The target is a PTS EIIB type-4 domain-containing protein from Bacillota.

Target sequence: MIKFIRIDYRLLHGQIVVSWLNRYSIDRIIIIDDKAGSSKTEKSILKLAKPSGTKLNIFTVKDALARKIKISQLKDNTAIIFGNTQSCLEFLREFNSNIHEVNYGAIPKVNDSKEFDKALFLTEKDIENSKELINLGYKLYSQQTPSNSSIDLNKII

Starting minibinder sequence: MSDAETLAFAVRLAEYIEDEPDYADLVRRIRGSRDEGDRLAAARELLREMRELNYNGRQSVDELD

Structure prediction before any mutation:
Amino acid sequence: MIKFIRIDYRLLHGQIVVSWLNRYSIDRIIIIDDKAGSSKTEKSILKLAKPSGTKLNIFTVKDALARKIKISQLKDNTAIIFGNTQSCLEFLREFNSNIHEVNYGAIPKVNDSKEFDKALFLTEKDIENSKELINLGYKLYSQQTPSNSSIDLNKII
Amino acid sequence: MSDAETLAFAVRLAEYIEDEPDYADLVRRIRGSRDEGDRLAAARELLREMRELNYNGRQSVDELD
Repeated sequence: MIKFIRIDYRLLHGQIVVSWLNRYSIDRIIIIDDKAGSSKTEKSILKLAKPSGTKLNIFTVKDALARKIKISQLKDNTAIIFGNTQSCLEFLREFNSNIHEVNYGAIPKVNDSKEFDKALFLTEKDIENSKELINLGYKLYSQQTPSNSSIDLNKII
Repeated sequence: MSDAETLAFAVRLAEYIEDEPDYADLVRRIRGSRDEGDRLAAARELLREMRELNYNGRQSVDELD
């Protein structure tokens, strides 16, 4: 069962990920990211970096979509982590999710990006993708850890 | 893996665990030591420690079962 959906370009970044896994009693992490999903080396690194006792899958968007029915039927408490807004939109547009909230964890500052929260910088394309997610019925929120206050991004995008 | 490949792997791994206190010394040495022998020694130790602690069976990242 999908319990948590997050966008974080750092994928399994450190203690922040562990805090969310504990919050939702996560048994399985599914990373959906085209760069990581296409790299045997990055998969090996992520397998080593993952929290102990947690199952890990790493897919491109295409490979995740090919498995969307099986993902929707998982019994494990599952977190989905996307590397960017585009991968999130492309997957969720065609995925029947049992939850409709997306945690915006971290998106890097680049030229022409706008700051929406600490560590959260959206380009114009990220904003377009985020509006499409809102139109699909998703609540988008910025919250670094479970103990931080939440910012409702739907109100300010 | 060659020494260069080992170090490159450990540099990437260190990015994922940069805020983990238990590995702070190894991460600092991998990322910042000017002595390549020290960087490689730290890289090997990090990989040894994390393989012992985080690997507990066969699991494919490509398959859901």

All complexes are computed models, and the binding outcomes drawn from them are predictions rather than measurements.

## Step 1: L13F/N54H

The double substitution L13F/N54H ranks worse than the starting binder, which remains the working design. Binder L13, in helix 1, rests against target I45, L48 and A49, while binder N54, in helix 3, hydrogen-bonds to the target backbone at L48. The variant cannot be placed reliably, so its contacts are unknown. Either ring may fit poorly where a smaller side chain sat.

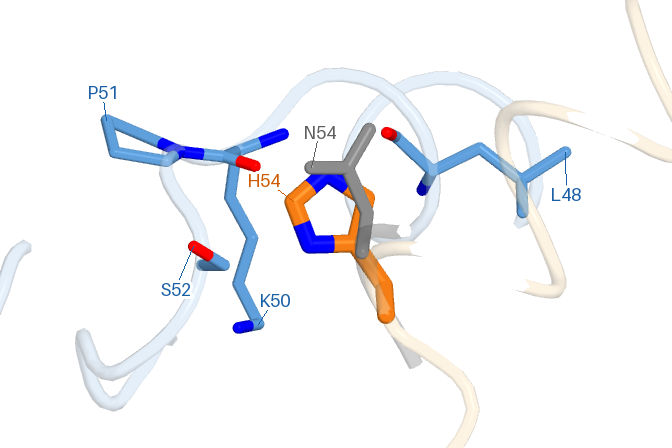
N54H beside target L48, K50, P51 and S52, with the old side chain gray, the new one orange and target residues blue. The close-ups each come from a single predicted structure, whose polar contacts are dashed; the text counts only contacts that most of the models share.

## Step 2: S60D

S60D leaves the ranking about the same and is not kept. This loop serine only grazes target L56 and N57, and aspartate finds no lasting partner. Nearby, binder D62 gains a hydrogen bond to target N57, and binder L64 reaches target R28 and I30, without a predicted benefit.

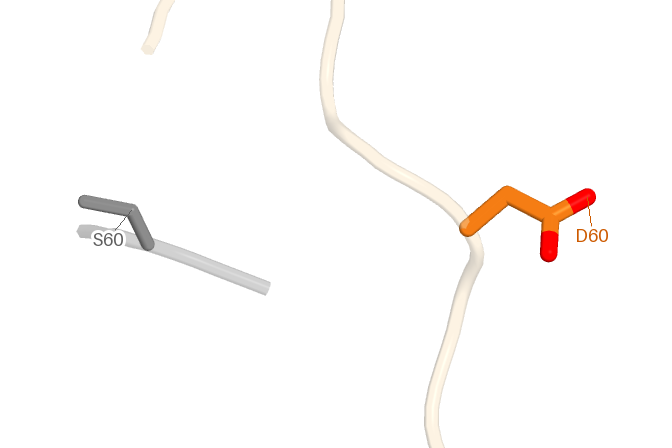
S60D, with the old binder overlaid on the new pose and no target residue close enough to draw.

## Step 3: E15T/R51M

With E15T/R51M, predicted binding is essentially unchanged, and the working design stays. Threonine 15 makes a backbone hydrogen bond to target H13, which glutamate only brushed, while methionine 51 loses most of arginine's contact with target L48. The effects may cancel, or both may be small.

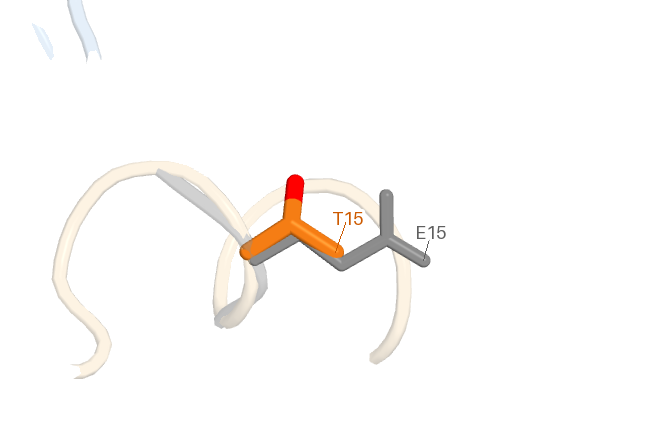
E15T, with no target residue near enough to show.

## Step 4: N54E

N54E ranks level with the working design and is set aside. Glutamate gives up asparagine's hydrogen bond to the target backbone at L48, but leans on that leucine and forms a salt bridge with target K47. The charge pair plausibly compensates for the lost bond.

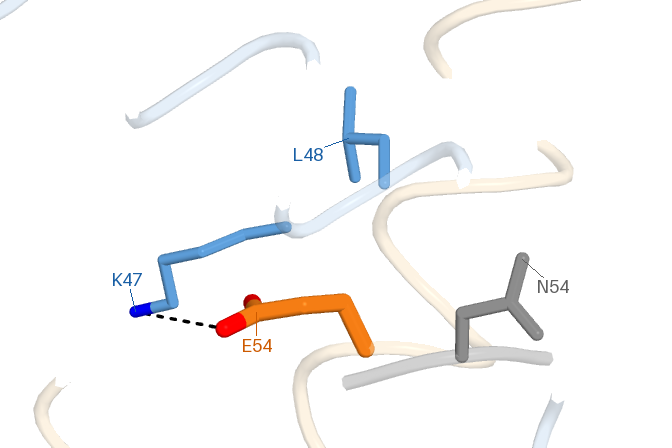
N54E near target K47 and L48, with the old binder overlaid on the new pose.

## Step 5: F9I/E20L

F9I/E20L is predicted to bind about as well and is not adopted. Binder F9 covers target S44, I45 and L48, whereas the shorter isoleucine scarcely reaches I45. At binder position 20, leucine replaces a hydrogen bond to target Q15 with packing against G14 and Q15. Contact gained in the loop may offset contact lost on the helix.

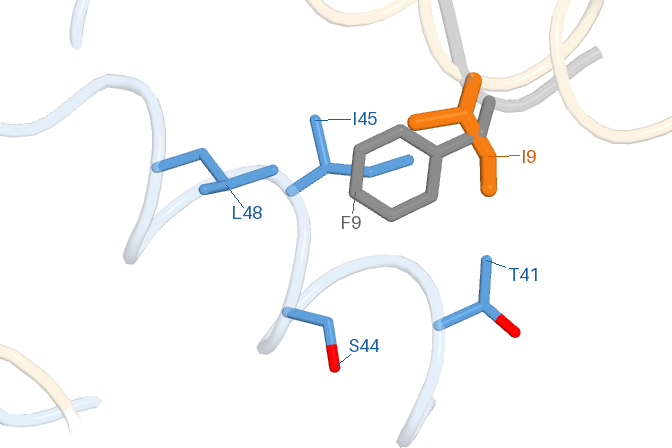
F9I beside target T41, S44, I45 and L48.

## Step 6: N54Y/Q59L

Predicted binding worsens with N54Y/Q59L, so both are dropped. The binder's N54 and Q59 hydrogen-bond to the target backbone at L48 and L56, respectively. Leucine's side chain cannot make such a bond, and tyrosine holds its polar group much farther out. Losing the amides is a plausible cause, but the variant's placement is too uncertain to confirm it.

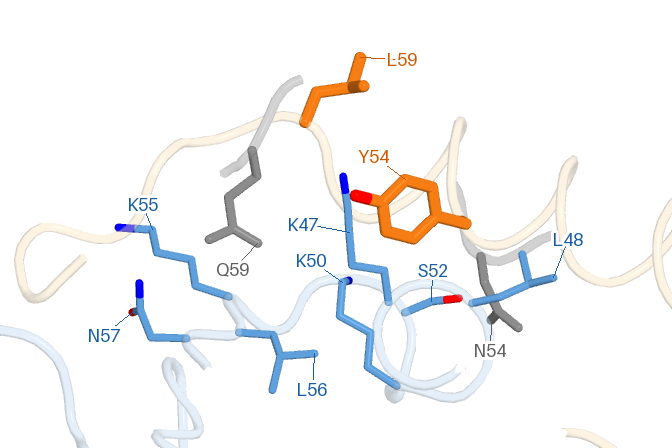
N54Y/Q59L overlaid on the earlier pose, near target residues including L48, K50, L56 and N57.

## Step 7: R12Y/D19G

R12Y/D19G ranks far worse and is discarded. Binder R12 forms a salt bridge with target E42 and lies along I45, while binder D19 sits against target G14 and Q15 and bonds to the latter's backbone. No dependable arrangement emerges for the variant. Tyrosine removes a positive charge, and glycine removes a side chain and may loosen the loop, so either could be responsible.

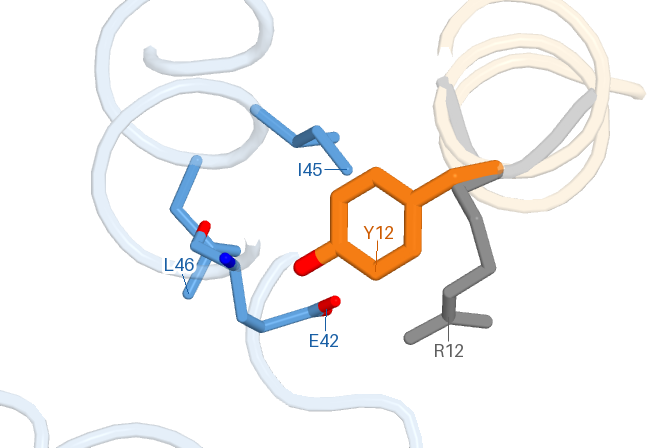
R12Y overlaid on the earlier pose, beside target E42, I45 and L46.

## Step 8: E18Y

E18Y makes no appreciable difference to the ranking, and the binder keeps E18. Glutamate hydrogen-bonds to target H13, whereas tyrosine lies against H13 and G14. This loop position appears to accept either polar or aromatic contact.

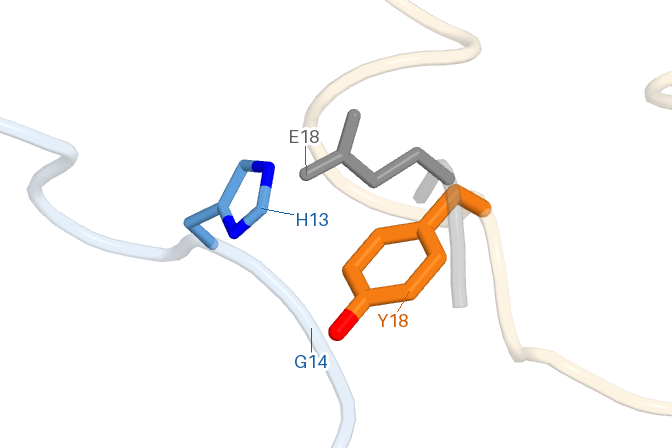
E18Y next to target H13 and G14.

## Step 9: M50E

The single substitution M50E is predicted to bind worse and is rejected. Methionine provides a nonpolar partner for target L48. The glutamate variant has no trustworthy placement, but the likely difficulty is that a charged group beside leucine loses water without gaining a polar partner.

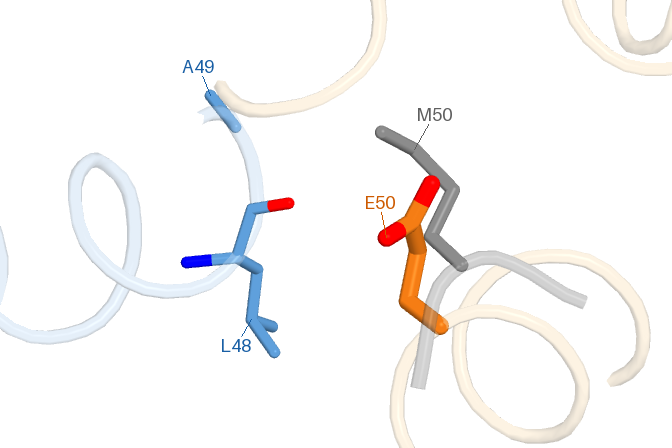
M50E beside target L48 and A49.

## Step 10: Y55G/S60D

Y55G/S60D ranks better and becomes the working design. Neither tyrosine nor glycine at binder position 55 holds a steady contact, and D60 loses serine's faint contact with target L56 and N57. The gains lie elsewhere: binder N54 now meets target K50 and bonds to its backbone, and binder D62 bonds to target N57.

Because S60D alone made no difference in step 2, the benefit appears to need Y55G, alone or in combination. Glycine's flexibility may let the end of helix 3 settle against the target.

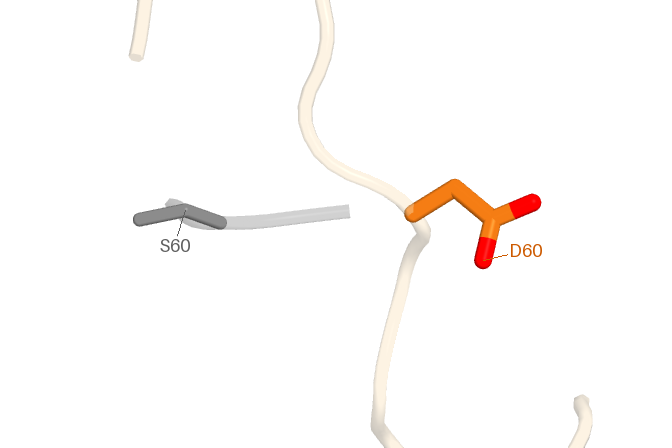
S60D, with the old binder superimposed on the new pose and no target residue within drawing range.

## Step 11: R12Q/L64E

R12Q/L64E is predicted to bind far worse, and neither substitution is kept. Glutamine 12 still touches target I45 but loses the salt bridge with E42. Binder L64 nestles among target residues including I30, F59, I71 and L74, whereas glutamate only skims R67 and K70. Binder D62 also loses its bonds to target R28 and N57. Both the broken charge pair at position 12 and the vacated hydrophobic patch are plausible causes.

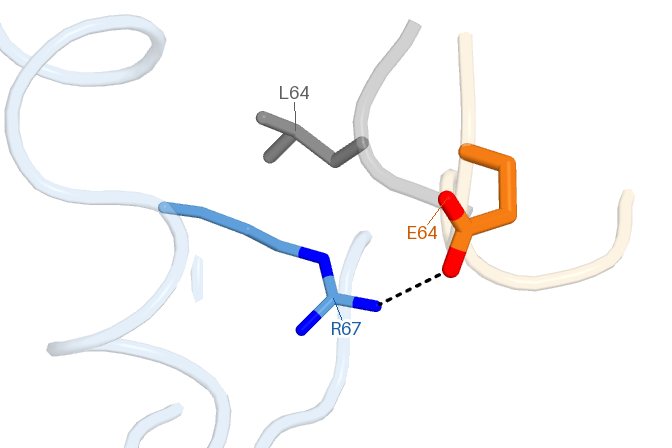
L64E near target R67, with the old binder overlaid on the new pose.

## Step 12: L53R

Predicted binding improves with L53R, which joins the working design. Leucine makes only glancing contact with target S52, but arginine hydrogen-bonds to the target backbone at A49 and K50. A target helix ends here, and such ends typically expose carbonyl oxygens that suit a long, positively charged donor. These bonds apparently outweigh the loss of binder E20's hydrogen bond to target Q15.

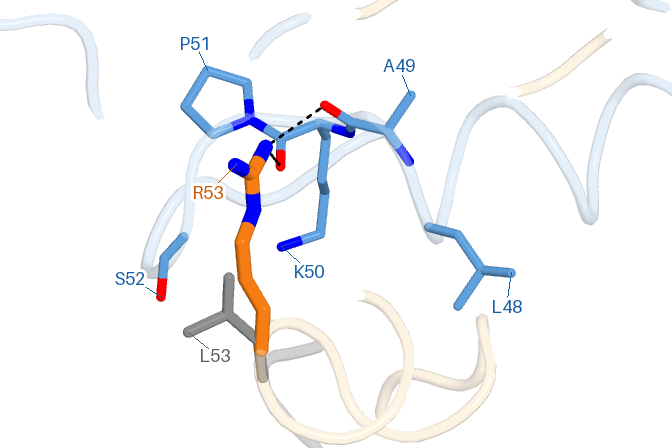
L53R beside target L48, A49, K50, P51 and S52.

## Step 13: V61T

V61T ranks about the same and is not retained. Although V61 lay against the target in the starting complex, neither valine nor threonine has a consistent partner now, which probably explains the indifference.

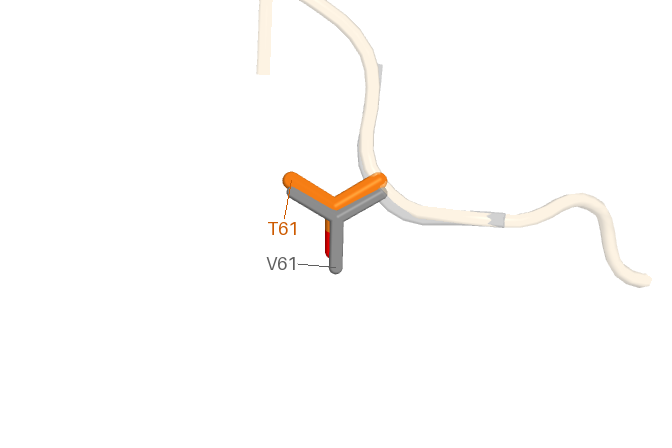
V61T, with no target residue close enough to appear.

## Step 14: F9Y/M50A

The ranking holds steady with F9Y/M50A, leaving the working design as it is. Like phenylalanine, tyrosine 9 covers target I45 and L48, and it also reaches T41 and hydrogen-bonds to S44. Alanine 50 still touches target L48, but binder R53 loses its bond to target A49. A gain at one site could be masking a loss at the other.

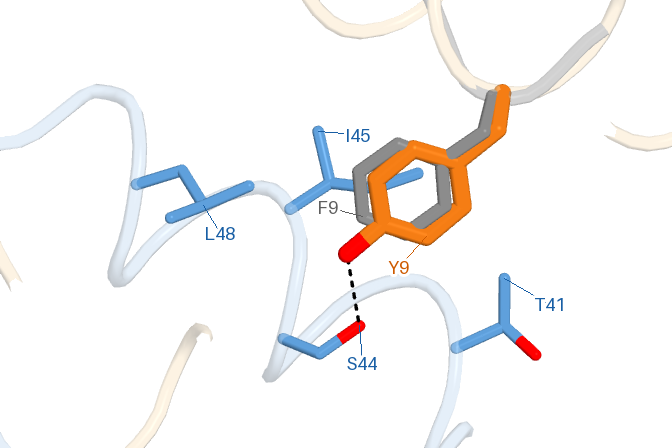
F9Y beside target T41, S44, I45 and L48.

## Step 15: Y16F/E20Y

Y16F/E20Y ranks worse and is dropped. Phenylalanine 16 preserves tyrosine's contacts with target L12, I45, L46 and A49 and its backbone bond to G14, but lacks the hydroxyl that bonds to E42. Tyrosine 20 extends glutamate's contact with target Q15 to G14, and binder R53 loses its bond to target A49. The missing hydroxyl is a reasonable suspect, though the pair does not isolate it.

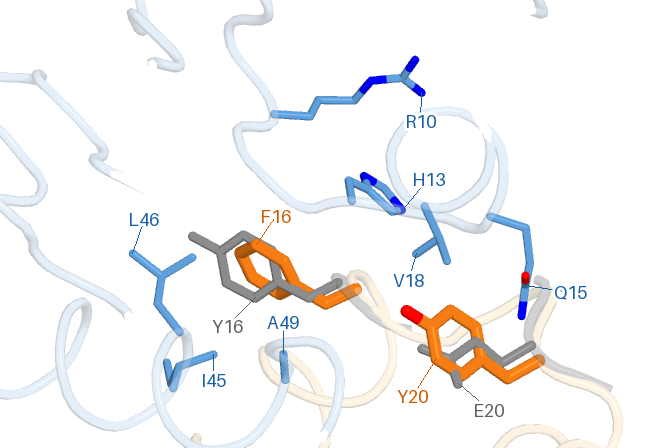
Y16F/E20Y among target residues including H13, Q15, I45, L46 and A49.

## Step 16: Y16R/R53T

With Y16R/R53T, predicted binding is far worse, and the working design stands. Arginine 16 forms a salt bridge with target E42 and bonds to the backbone of R10, but gives up tyrosine's contacts with L12 and I45. Threonine 53 loses arginine's bonds to target A49 and K50, and binder N54 also lets go of the K50 backbone. The new polar contacts seem unable to repay these combined losses.

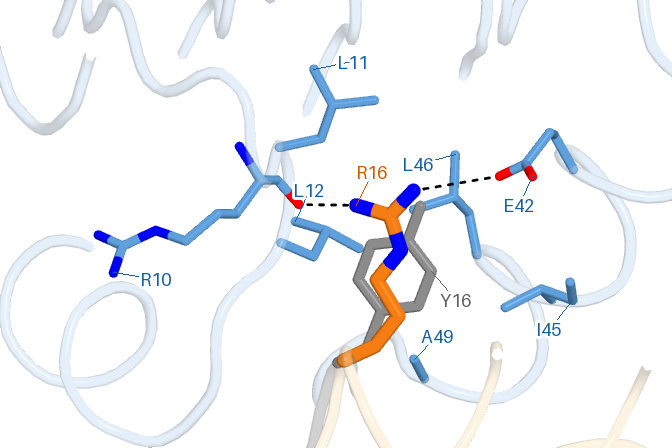
Y16R among target residues including R10, L12, E42, I45 and L46.

## Step 17: E15G

E15G has little effect on the ranking and is not carried forward. The backbone hydrogen bond from binder position 15 to target H13 fades to a marginal contact. Together with step 3, this suggests that the bond contributes little.

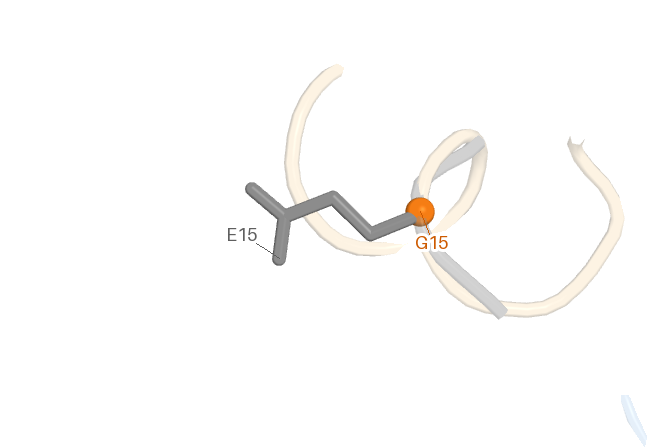
E15G, with no target residue near enough to draw.

## Step 18: F9Y/V11A

F9Y/V11A is predicted to bind better, and both substitutions are kept. Tyrosine 9 again retains target I45 and L48 while adding contact with T41 and a hydrogen bond to S44. Binder position 11 has no persistent target contact as valine or alanine. The contacts point to tyrosine, whose benefit M50A may have hidden in step 14, but an indirect contribution from helix-favoring alanine 11 cannot be excluded.

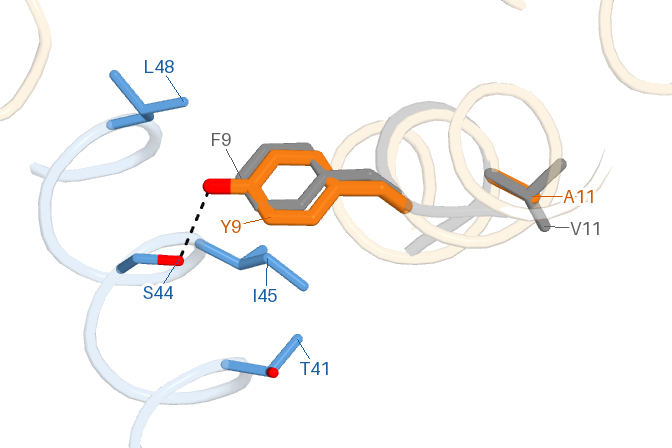
F9Y/V11A, with target T41, S44, I45 and L48.

## What the target favors

The best design carries F9Y/V11A/L53R/Y55G/S60D. It ranks far better than the start, and its interface is modeled with confidence.

Final sequence: MSDAETLAYAARLAEYIEDEPDYADLVRRIRGSRDEGDRLAAARELLREMRERNGNGRQDVDELD

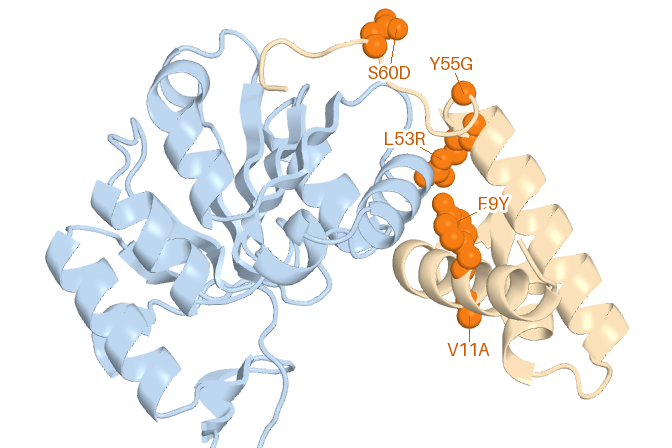
The final complex, with the target pale blue, the binder pale orange and side chains that differ from the start as orange spheres.

The predictions favor nonpolar cover for target I45, L48 and A49, supplied by binder Y9, L13, Y16 and M50. Tyrosine appears to suit positions 9 and 16 because the rings cover this patch while the hydroxyls reach target S44 and E42. A second hydrophobic patch, around target I30, F59, I71 and L74, accommodates binder L64.

Around these patches, the favored design places a positive R12 opposite target E42, a polar D19 against target G14 and Q15, and the hydrogen-bond donors R53 and N54 along the target backbone from L48 to K50. L53R is the only improvement isolated as a single substitution. Binder positions 15, 18, 60 and 61 tolerate the replacements tried.

The predictions argue most directly against a negative charge at binder position 50. Paired substitutions suggest, less certainly, that a design should also avoid a charge at position 64, aromatic rings at 13 or 54, and the loss of R12, Y16 or D19.